# Redesigning a minibinder against a DUF1643 domain, one trial at a time

The target is a DUF1643 domain-containing protein from Comamonadaceae.

Target sequence: MLYDLYSNDESDQWRYLLGRAGRRTLVTVGLNPSTATQERSDPTVARVDEVARRNGFDGFVMANLYPVRATDYRTLPAKVNRVAFDRNLAAIEEVVAAQAEPVIWAAWGAPVVHHAYFLRARDELQRRLARFEPRWLRFGELTATGHPRHASRLDYDWSFAPYDFED

Starting binder, a minibinder of 89 residues: MDLSSLSDEELLQALVEQSPKIKKALEELKEEASAGRSSQEIQRRLQSPEFGDEVGRTLRELSGGNLSPREERRLVERAYIAASEIIFR

In silico complex, binder last:
């Protein structure tokens, strides 16, 4: 198997977590999963893995604001799948709680505004994870509308900087 | 009024009480969702400039004009989230 951390529903239609354990693990939060499985990567996961290695993390976790697979988030229904939503947030909270000094890469992109449940998940993660005192990071500059960039389009020469949620 | 201290539900309720246009729009969208109108169309109307501008205008009224553009965008976003959750519940 390509990844030793993998969390999903029974049918692999909802993927919560994918990654590789390490002593210093980078938790990345994208938008929603595409095609990667425990045995197969995709371009976004491969880029996250590479950024993690280049920046001193010997492990990584790919998580998302919403766990339902779609290569084009615009095809996802407007009505939230409540079971999927709740299980996804719980899975992310669990992996973050396990980190002694959690570091989280915000990587959902400007498309976060497309569905209300992406925005709700972002807000809930900020609130629920606060007690773990995570370091929230962005990679490269924010988008023109103030969002952290998605990992599907990045330059490996960019740097991490603090990501601040808007007040 | 300190709008940022309100819950999303309280914020939406304040908007509905202040703006008959917002109240009517949300009632119509909720009925259309119940009647089977496509959720994509309803979502597009919630995110329309017409709806967002009316929410922003109403927020400025409720705050006495003391919102920065950043604060207003955040509150408009919170209003959208709350409205969507009620409509698609």

Every structure and every outcome below is a computer prediction; none of the binding has been measured in a laboratory.

## Trial 1: Q47M and E77D

Two replacements go into the starting design together: Q47M on helix 3 and E77D on helix 5. The pair comes out far behind the starting design in the prediction, so neither is carried forward.

In the starting model, the binder's Q47 hydrogen-bonds to the backbone of the target's V113, while E77 forms a salt bridge with the target's R122 and rests against L119. With both replacements in place, the model no longer settles on a trustworthy arrangement, so the new contacts cannot be read. One likely factor is size: aspartate keeps glutamate's charge on a shorter side chain, which may not serve R122 as well. The trial does not separate that from the effect of methionine at 47.

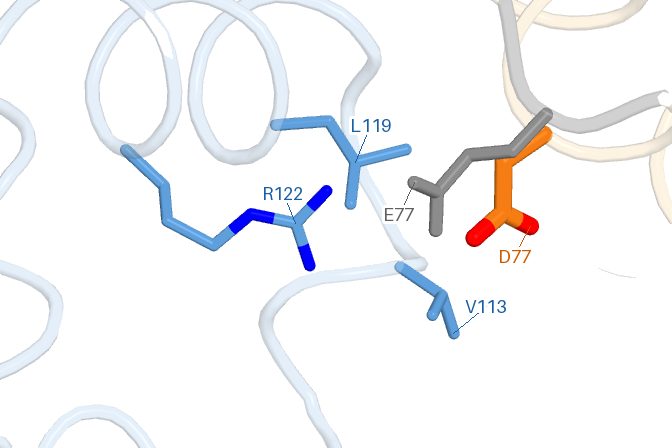
Close-up of E77D, with the old side chain in gray, the new one in orange and the target's V113, L119 and R122 in blue. These views use one predicted model apiece and draw its polar contacts as dashes; the discussion ignores those that don't recur across predictions.

## Trial 2: Q43F, R70A and F88L

The next trial returns to the starting design and makes three replacements: Q43F on helix 3, and R70A and F88L on helix 5. This also falls far behind in the prediction, and the starting design remains the best design so far.

Before the change, Q43 touches the target's A78 and hydrogen-bonds both to H115 and to the backbone of H114. R70 pairs with the target's E166 in a salt bridge, and F88 lies against A78 and K79. Afterwards the predicted placement is too uncertain to interpret. Alanine has no charge to offer E166, which probably hurts, but three changes at once leave the blame shared.

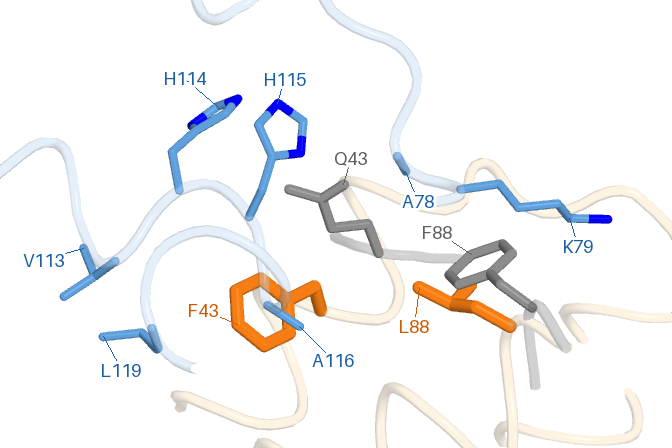
Close-up of Q43F and F88L, with the target's A78, K79, V113, H114, H115, A116 and L119.

## Trial 3: E77M and F88L

Here F88L appears again, this time beside E77M, both on helix 5 of the starting design. The prediction puts the result far behind once more, and both replacements are dropped.

E77 is the residue that pairs with the target's R122 and leans on L119. Methionine could still offer a greasy surface to L119, but it is uncharged and cannot form a salt bridge with R122, a plausible reason for the drop. F88L may contribute as well. Again the model gives no dependable placement from which to judge the new contacts.

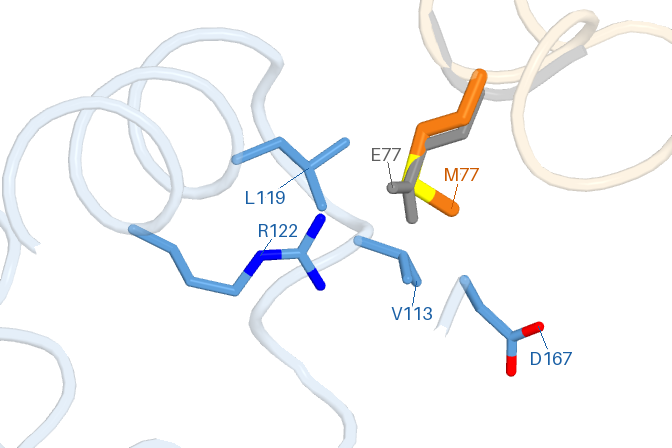
Close-up of E77M, with the target's V113, L119, R122 and D167.

## Trial 4: R74H

This trial makes a single replacement, R74H, in the middle of helix 5. It comes out behind the starting design in the prediction, plainly but not drastically, and is not kept.

The binder's R74 has a mixed setting: it forms a salt bridge with the target's D123, yet sits near R122, which carries the same charge. In the new model, H74 loses D123 and makes only a glancing contact with E166. Histidine is shorter than arginine and usually carries little positive charge, so it is probably a poorer partner for D123. Because nothing else changes, the setback belongs to this replacement.

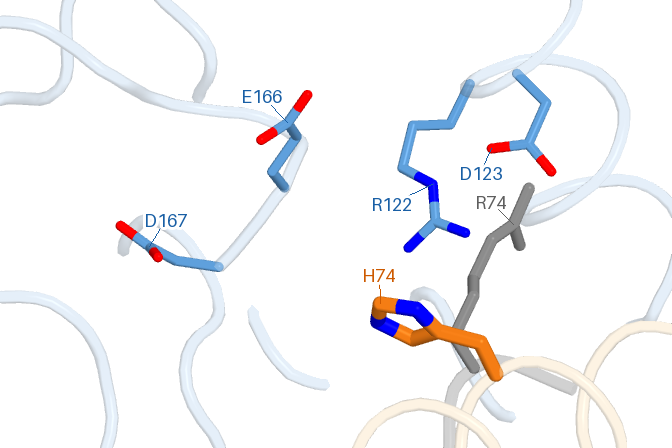
Close-up of R74H, with the target's R122, D123, E166 and D167.

## Trial 5: Q47L, R74Y and Y80I

Three interface positions change together in the starting design: Q47L on helix 3, with R74Y and Y80I on helix 5. The prediction places this far behind, and the starting design stands.

The old side chains do different jobs. Q47 hydrogen-bonds to the backbone of V113, R74 pairs with D123, and Y80 both hydrogen-bonds to the backbone of A116 and fits against A116 and L119. The model finds no reliable arrangement for the new trio. All three replacements give up a polar or charged group that was in use, which likely matters, although their separate costs stay hidden.

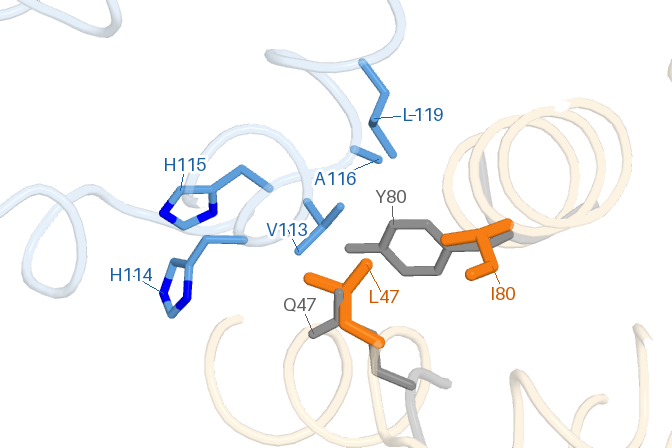
Close-up of Y80I and Q47L, with the target's V113, H114, H115, A116 and L119.

## Trial 6: S39D and L59M

The starting design now receives S39D on helix 3 and L59M on helix 4. This pair comes out ahead in the prediction, by a clear margin, and both replacements are carried forward.

S39 only grazes the target's A78, whereas D39 makes fuller contact with it. Position 59 has no lasting contact with the target either before or after. The larger side chain at 39 may explain the added contact, but the two replacements were never tested apart, so the gain cannot be assigned to D39 alone.

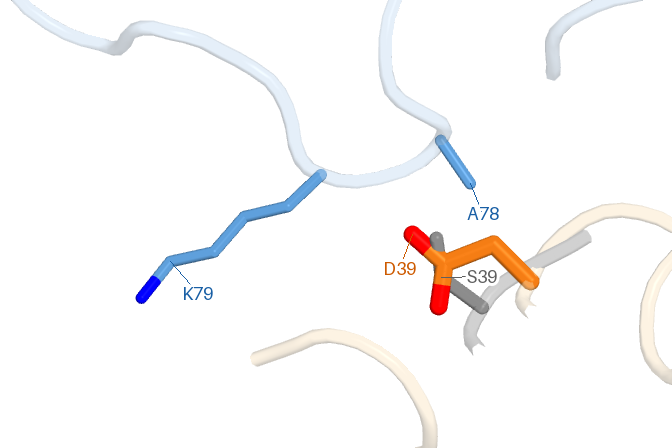
Close-up of S39D, with the target's A78 and K79.

## Trial 7: D39A, E77Q and I81M

Working from the new best, this trial combines D39A on helix 3 with E77Q and I81M on helix 5. It lands far behind in the prediction, and all three are discarded.

At 39, alanine falls back to a light touch on A78. At 77, glutamine still rests on L119, but the salt bridge with R122 becomes a hydrogen bond. At 81, methionine keeps the isoleucine's contacts with L119 and R120 and adds A116. So the contact lost at 81 is none at all, while 39 and 77 both give something up. The missing negative charge opposite R122 is a reasonable suspect, not a proven one.

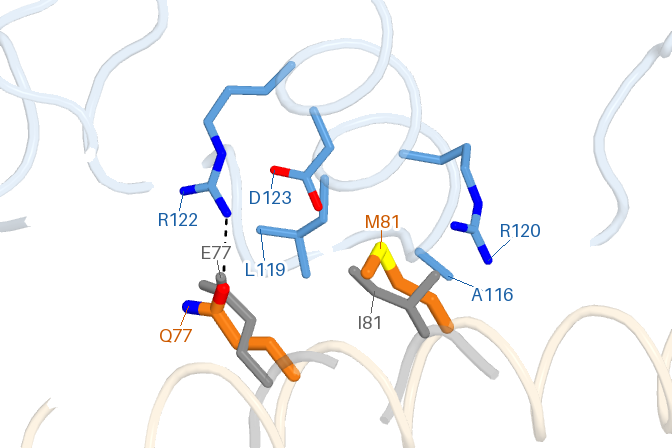
Close-up of I81M and E77Q, with the target's A116, L119, R120, R122 and D123.

## Trial 8: D39S, Y80N and I81V

This time D39S returns position 39 to its original serine, alongside Y80N and I81V on helix 5. The combination is again far behind the best design so far, and nothing is kept.

S39 merely brushes A78. Y80, which had hydrogen-bonded to the backbone of H114 and covered A116 and L119, becomes an asparagine with only slight contact with A116. V81 trades contact with R120 for contact with A116. Elsewhere, R74 loses its salt bridge with D123, while R73 picks up contacts with T145. Asparagine is smaller than tyrosine and has no aromatic ring, which probably accounts for some of the lost surface.

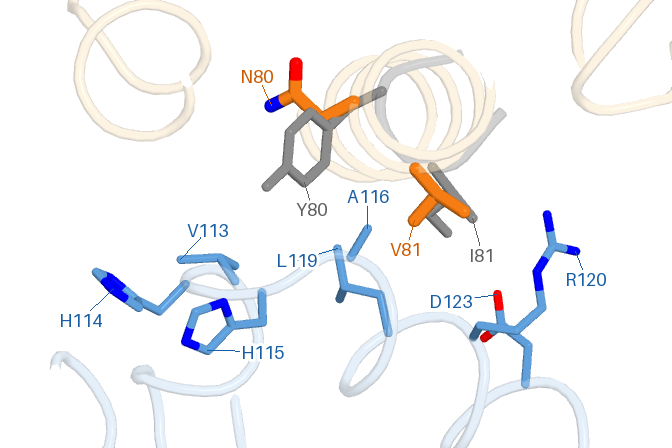
Close-up of I81V and Y80N, with the target's V113, H114, H115, A116, L119, R120 and D123.

## Trial 9: R74L

Position 74 is tested by itself again, now with R74L in the best design so far. The prediction drops it far behind, and R74 stays.

L74 has no lasting contact with the target, and the salt bridge with D123 is gone. Two hydrogen bonds appear elsewhere, from D39 to the backbone of A78 and from R70 to the backbone of E166, but they do not make up the difference. Leucine removes the awkward like charge near R122 but also the charge that paired with D123, and the second loss seems to weigh more.

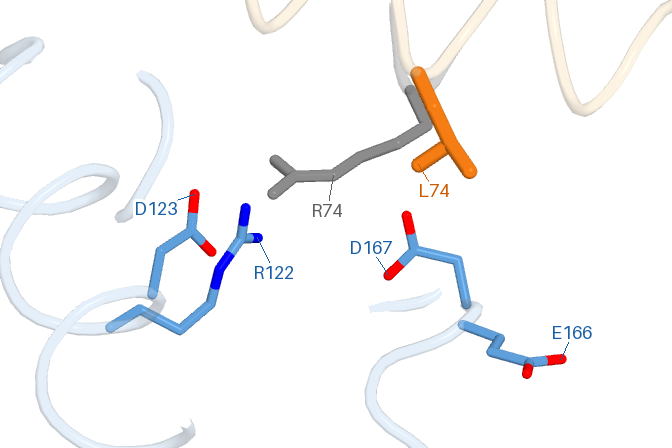
Close-up of R74L, with the target's R122, D123, E166 and D167.

## Trial 10: Q47W, R70N and Y80F

Three replacements enter the best design so far: Q47W on helix 3, and R70N and Y80F on helix 5. Together they finish far behind in the prediction, and none is retained.

W47 looks good in isolation: it keeps the hydrogen bond to the backbone of V113 and adds contact with V113 and L119. N70, like R70 before it, has only marginal contact with the target. F80, however, loses every steady contact that Y80 had, and E77 no longer touches L119. The bulky tryptophan may have shifted its neighbors, though the contacts alone cannot confirm it.

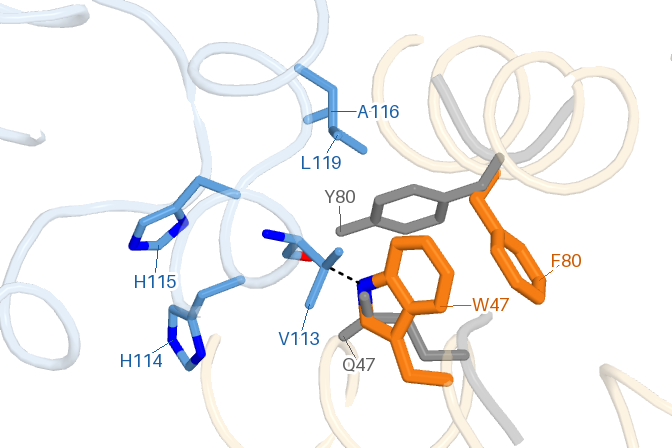
Close-up of Q47W and Y80F, with the target's V113, H114, H115, A116 and L119.

## Trial 11: Q47D and Y80F

Y80F returns, now paired with Q47D. The result is far behind the best design so far, and both are set aside.

In this model F80 does stay against A116 and L119, but without tyrosine's hydroxyl it loses the hydrogen bond to the backbone of H114. D47 loses its link to the backbone of V113 and has no steady contact in its place. Q43 also lets go of H115. Lost polar contacts at both replaced positions probably contribute, in proportions the trial cannot reveal.

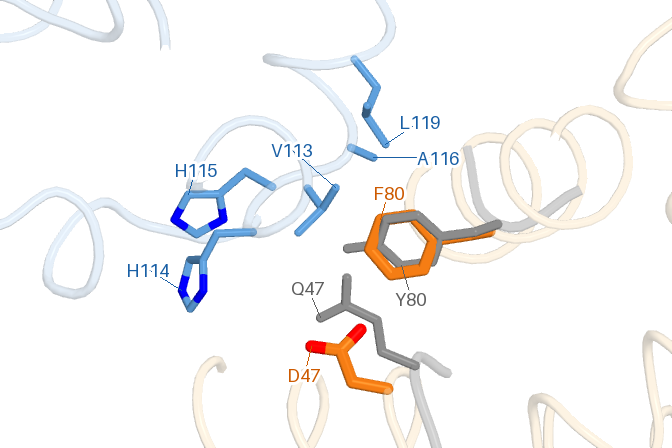
Close-up of Y80F and Q47D, with the target's V113, H114, H115, A116 and L119.

## Trial 12: D8N

A single replacement follows on helix 1: D8N. It moves ahead of the best design so far in the prediction, clearly, and is carried forward.

The contacts at this position would not suggest it. D8 forms a salt bridge with the target's R120, while N8 only skims that residue, and D39 loses its contact with A78. In return, Q47 gains a hydrogen bond to the backbone of H114, R74 gains one to the backbone of F165, and R70 touches D167. Those gains may help, but the contacts do not really explain the result.

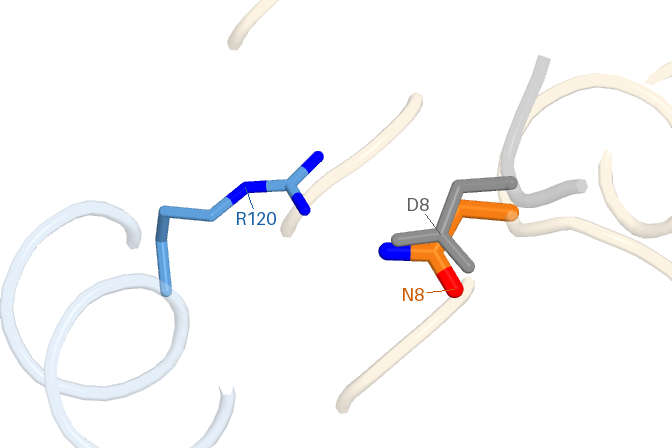
Close-up of D8N, with the target's R120.

## Trial 13: S4R, L26V and Q43I

The next set spans three regions: S4R in a loop, L26V on helix 2 and Q43I on helix 3. In the prediction it is about level with the best design so far, which is left unchanged.

Positions 4 and 26 have no steady contact with the target before or after. At 43, isoleucine gives up the contact with A78 and the hydrogen bonds to H115 and the backbone of H114, and rests on H114 instead. D39 regains A78, and Q40 hydrogen-bonds to the backbone of the target's R74, while Q47 and the binder's R74 lose the bonds gained in the previous trial. Gains and losses may roughly cancel.

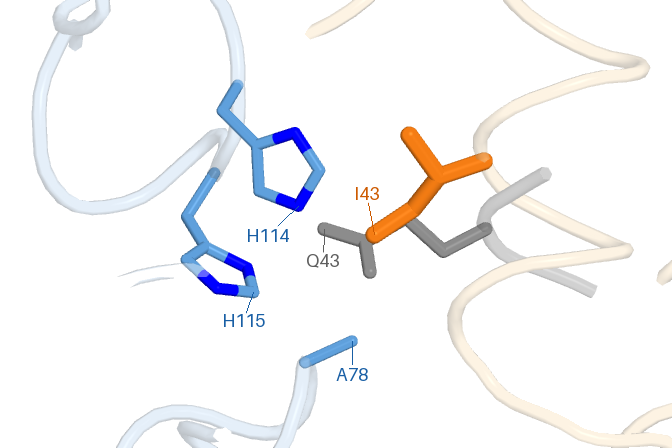
Close-up of Q43I, with the target's A78, H114 and H115.

## Trial 14: Q47Y and F88N

Q47Y on helix 3 and F88N near the end of helix 5 are tried together. They come out far behind in the prediction, and neither is adopted.

Q47 had been hydrogen-bonding to the backbone of V113 and H114, and F88 had been sitting against A78. The new model is too unsure of the binder's position to show what replaces those contacts. Asparagine is small and polar where phenylalanine was large and greasy, so a weaker hold on A78 is likely, but tyrosine at 47 may be equally at fault.

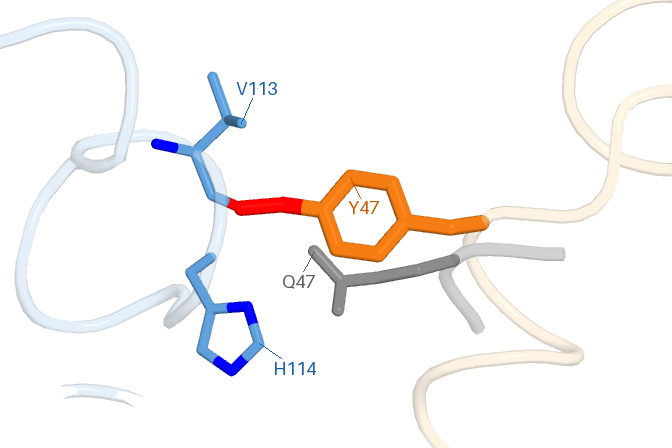
Close-up of Q47Y, with the target's V113 and H114.

## Trial 15: Q43I, G52N and R89Q

Q43I comes back in different company: G52N on helix 4 and R89Q in the loop at the binder's end. This set comes out clearly ahead in the prediction, and all three replacements are carried forward.

I43 again swaps its polar contacts for a place against H114, with D39 returning to A78 and Q40 reaching the backbone of R74. N52 has no steady contact with the target, and Q89 only just meets K79. Since Q43I was level in its earlier combination, it cannot claim this gain by itself, and the contacts do not show what the other two add.

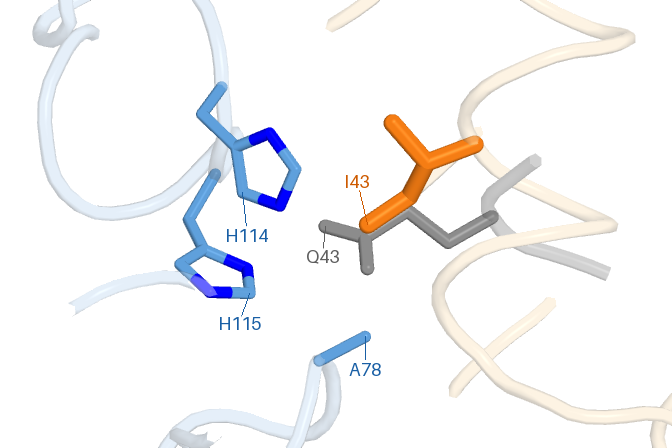
Close-up of Q43I, with the target's A78, H114 and H115.

## Trial 16: S4R

Finally, S4R is tried alone in the best design so far. The prediction calls it about level, and serine is kept.

Neither S4 nor R4 has any steady contact with the target. A long, charged side chain with no partner across the interface has little to change there, which fits the result.

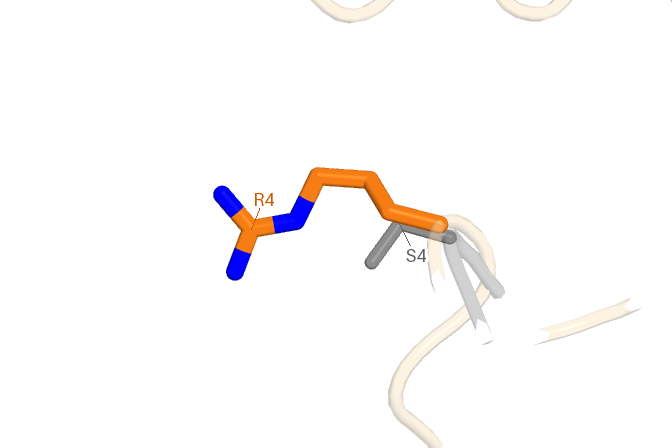
Close-up of S4R, where no target residue is close enough to be drawn.

## The final design

The best design overall is the one from trial 15. It differs from the start by D8N, S39D, Q43I, G52N, L59M and R89Q, and is predicted to be far ahead of it.

Final binder: MDLSSLSNEELLQALVEQSPKIKKALEELKEEASAGRSDQEIIRRLQSPEFNDEVGRTMRELSGGNLSPREERRLVERAYIAASEIIFQ

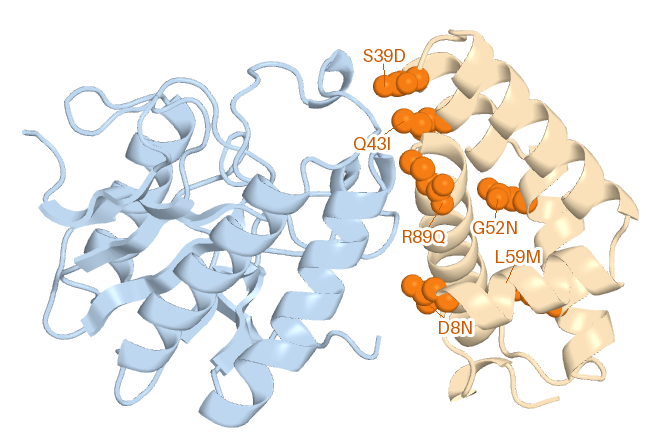
The whole final complex, with the target in pale blue, the binder in pale orange and the side chains that differ from the start as orange spheres.

## What this target wants from a binder

The predictions favor a binder that lays helices 3 and 5 across the target and matches its charges. The clearest lesson is at position 74, where arginine pairs with D123: histidine and leucine each fell behind when tested alone. A long, positive side chain is favored there, despite R122 nearby.

Position 77 appears to want glutamate facing R122. Aspartate, methionine and glutamine all sat in losing sets, though never alone. The target's R120 also attracts negative charge, and in the final model E9 and E85 both pair with it. That may be why D8 could be spared, but this is a guess.

Position 80 seems to suit tyrosine, which combines an aromatic surface for A116 and L119 with a hydrogen bond to the backbone of H114. Beside it, I81 covers L119; its alternatives were tested only in losing company. At 88, phenylalanine lies along A78 and K79, and sets with leucine or asparagine there fared badly.

On helix 3, glutamine at 47 is the safest choice, since every set that replaced it fell far behind, even when tryptophan kept its hydrogen bond. Position 43 is more flexible: isoleucine against H114 is acceptable in the predictions. Aspartate at 39 is favored beside A78, with the caution that it was always changed in company.

What to avoid, then, is giving up charge opposite D123 or R122, or trading the polar groups at 47 and 80 for grease alone. And a clear contact is not a guarantee: D8N lost one and still came out ahead.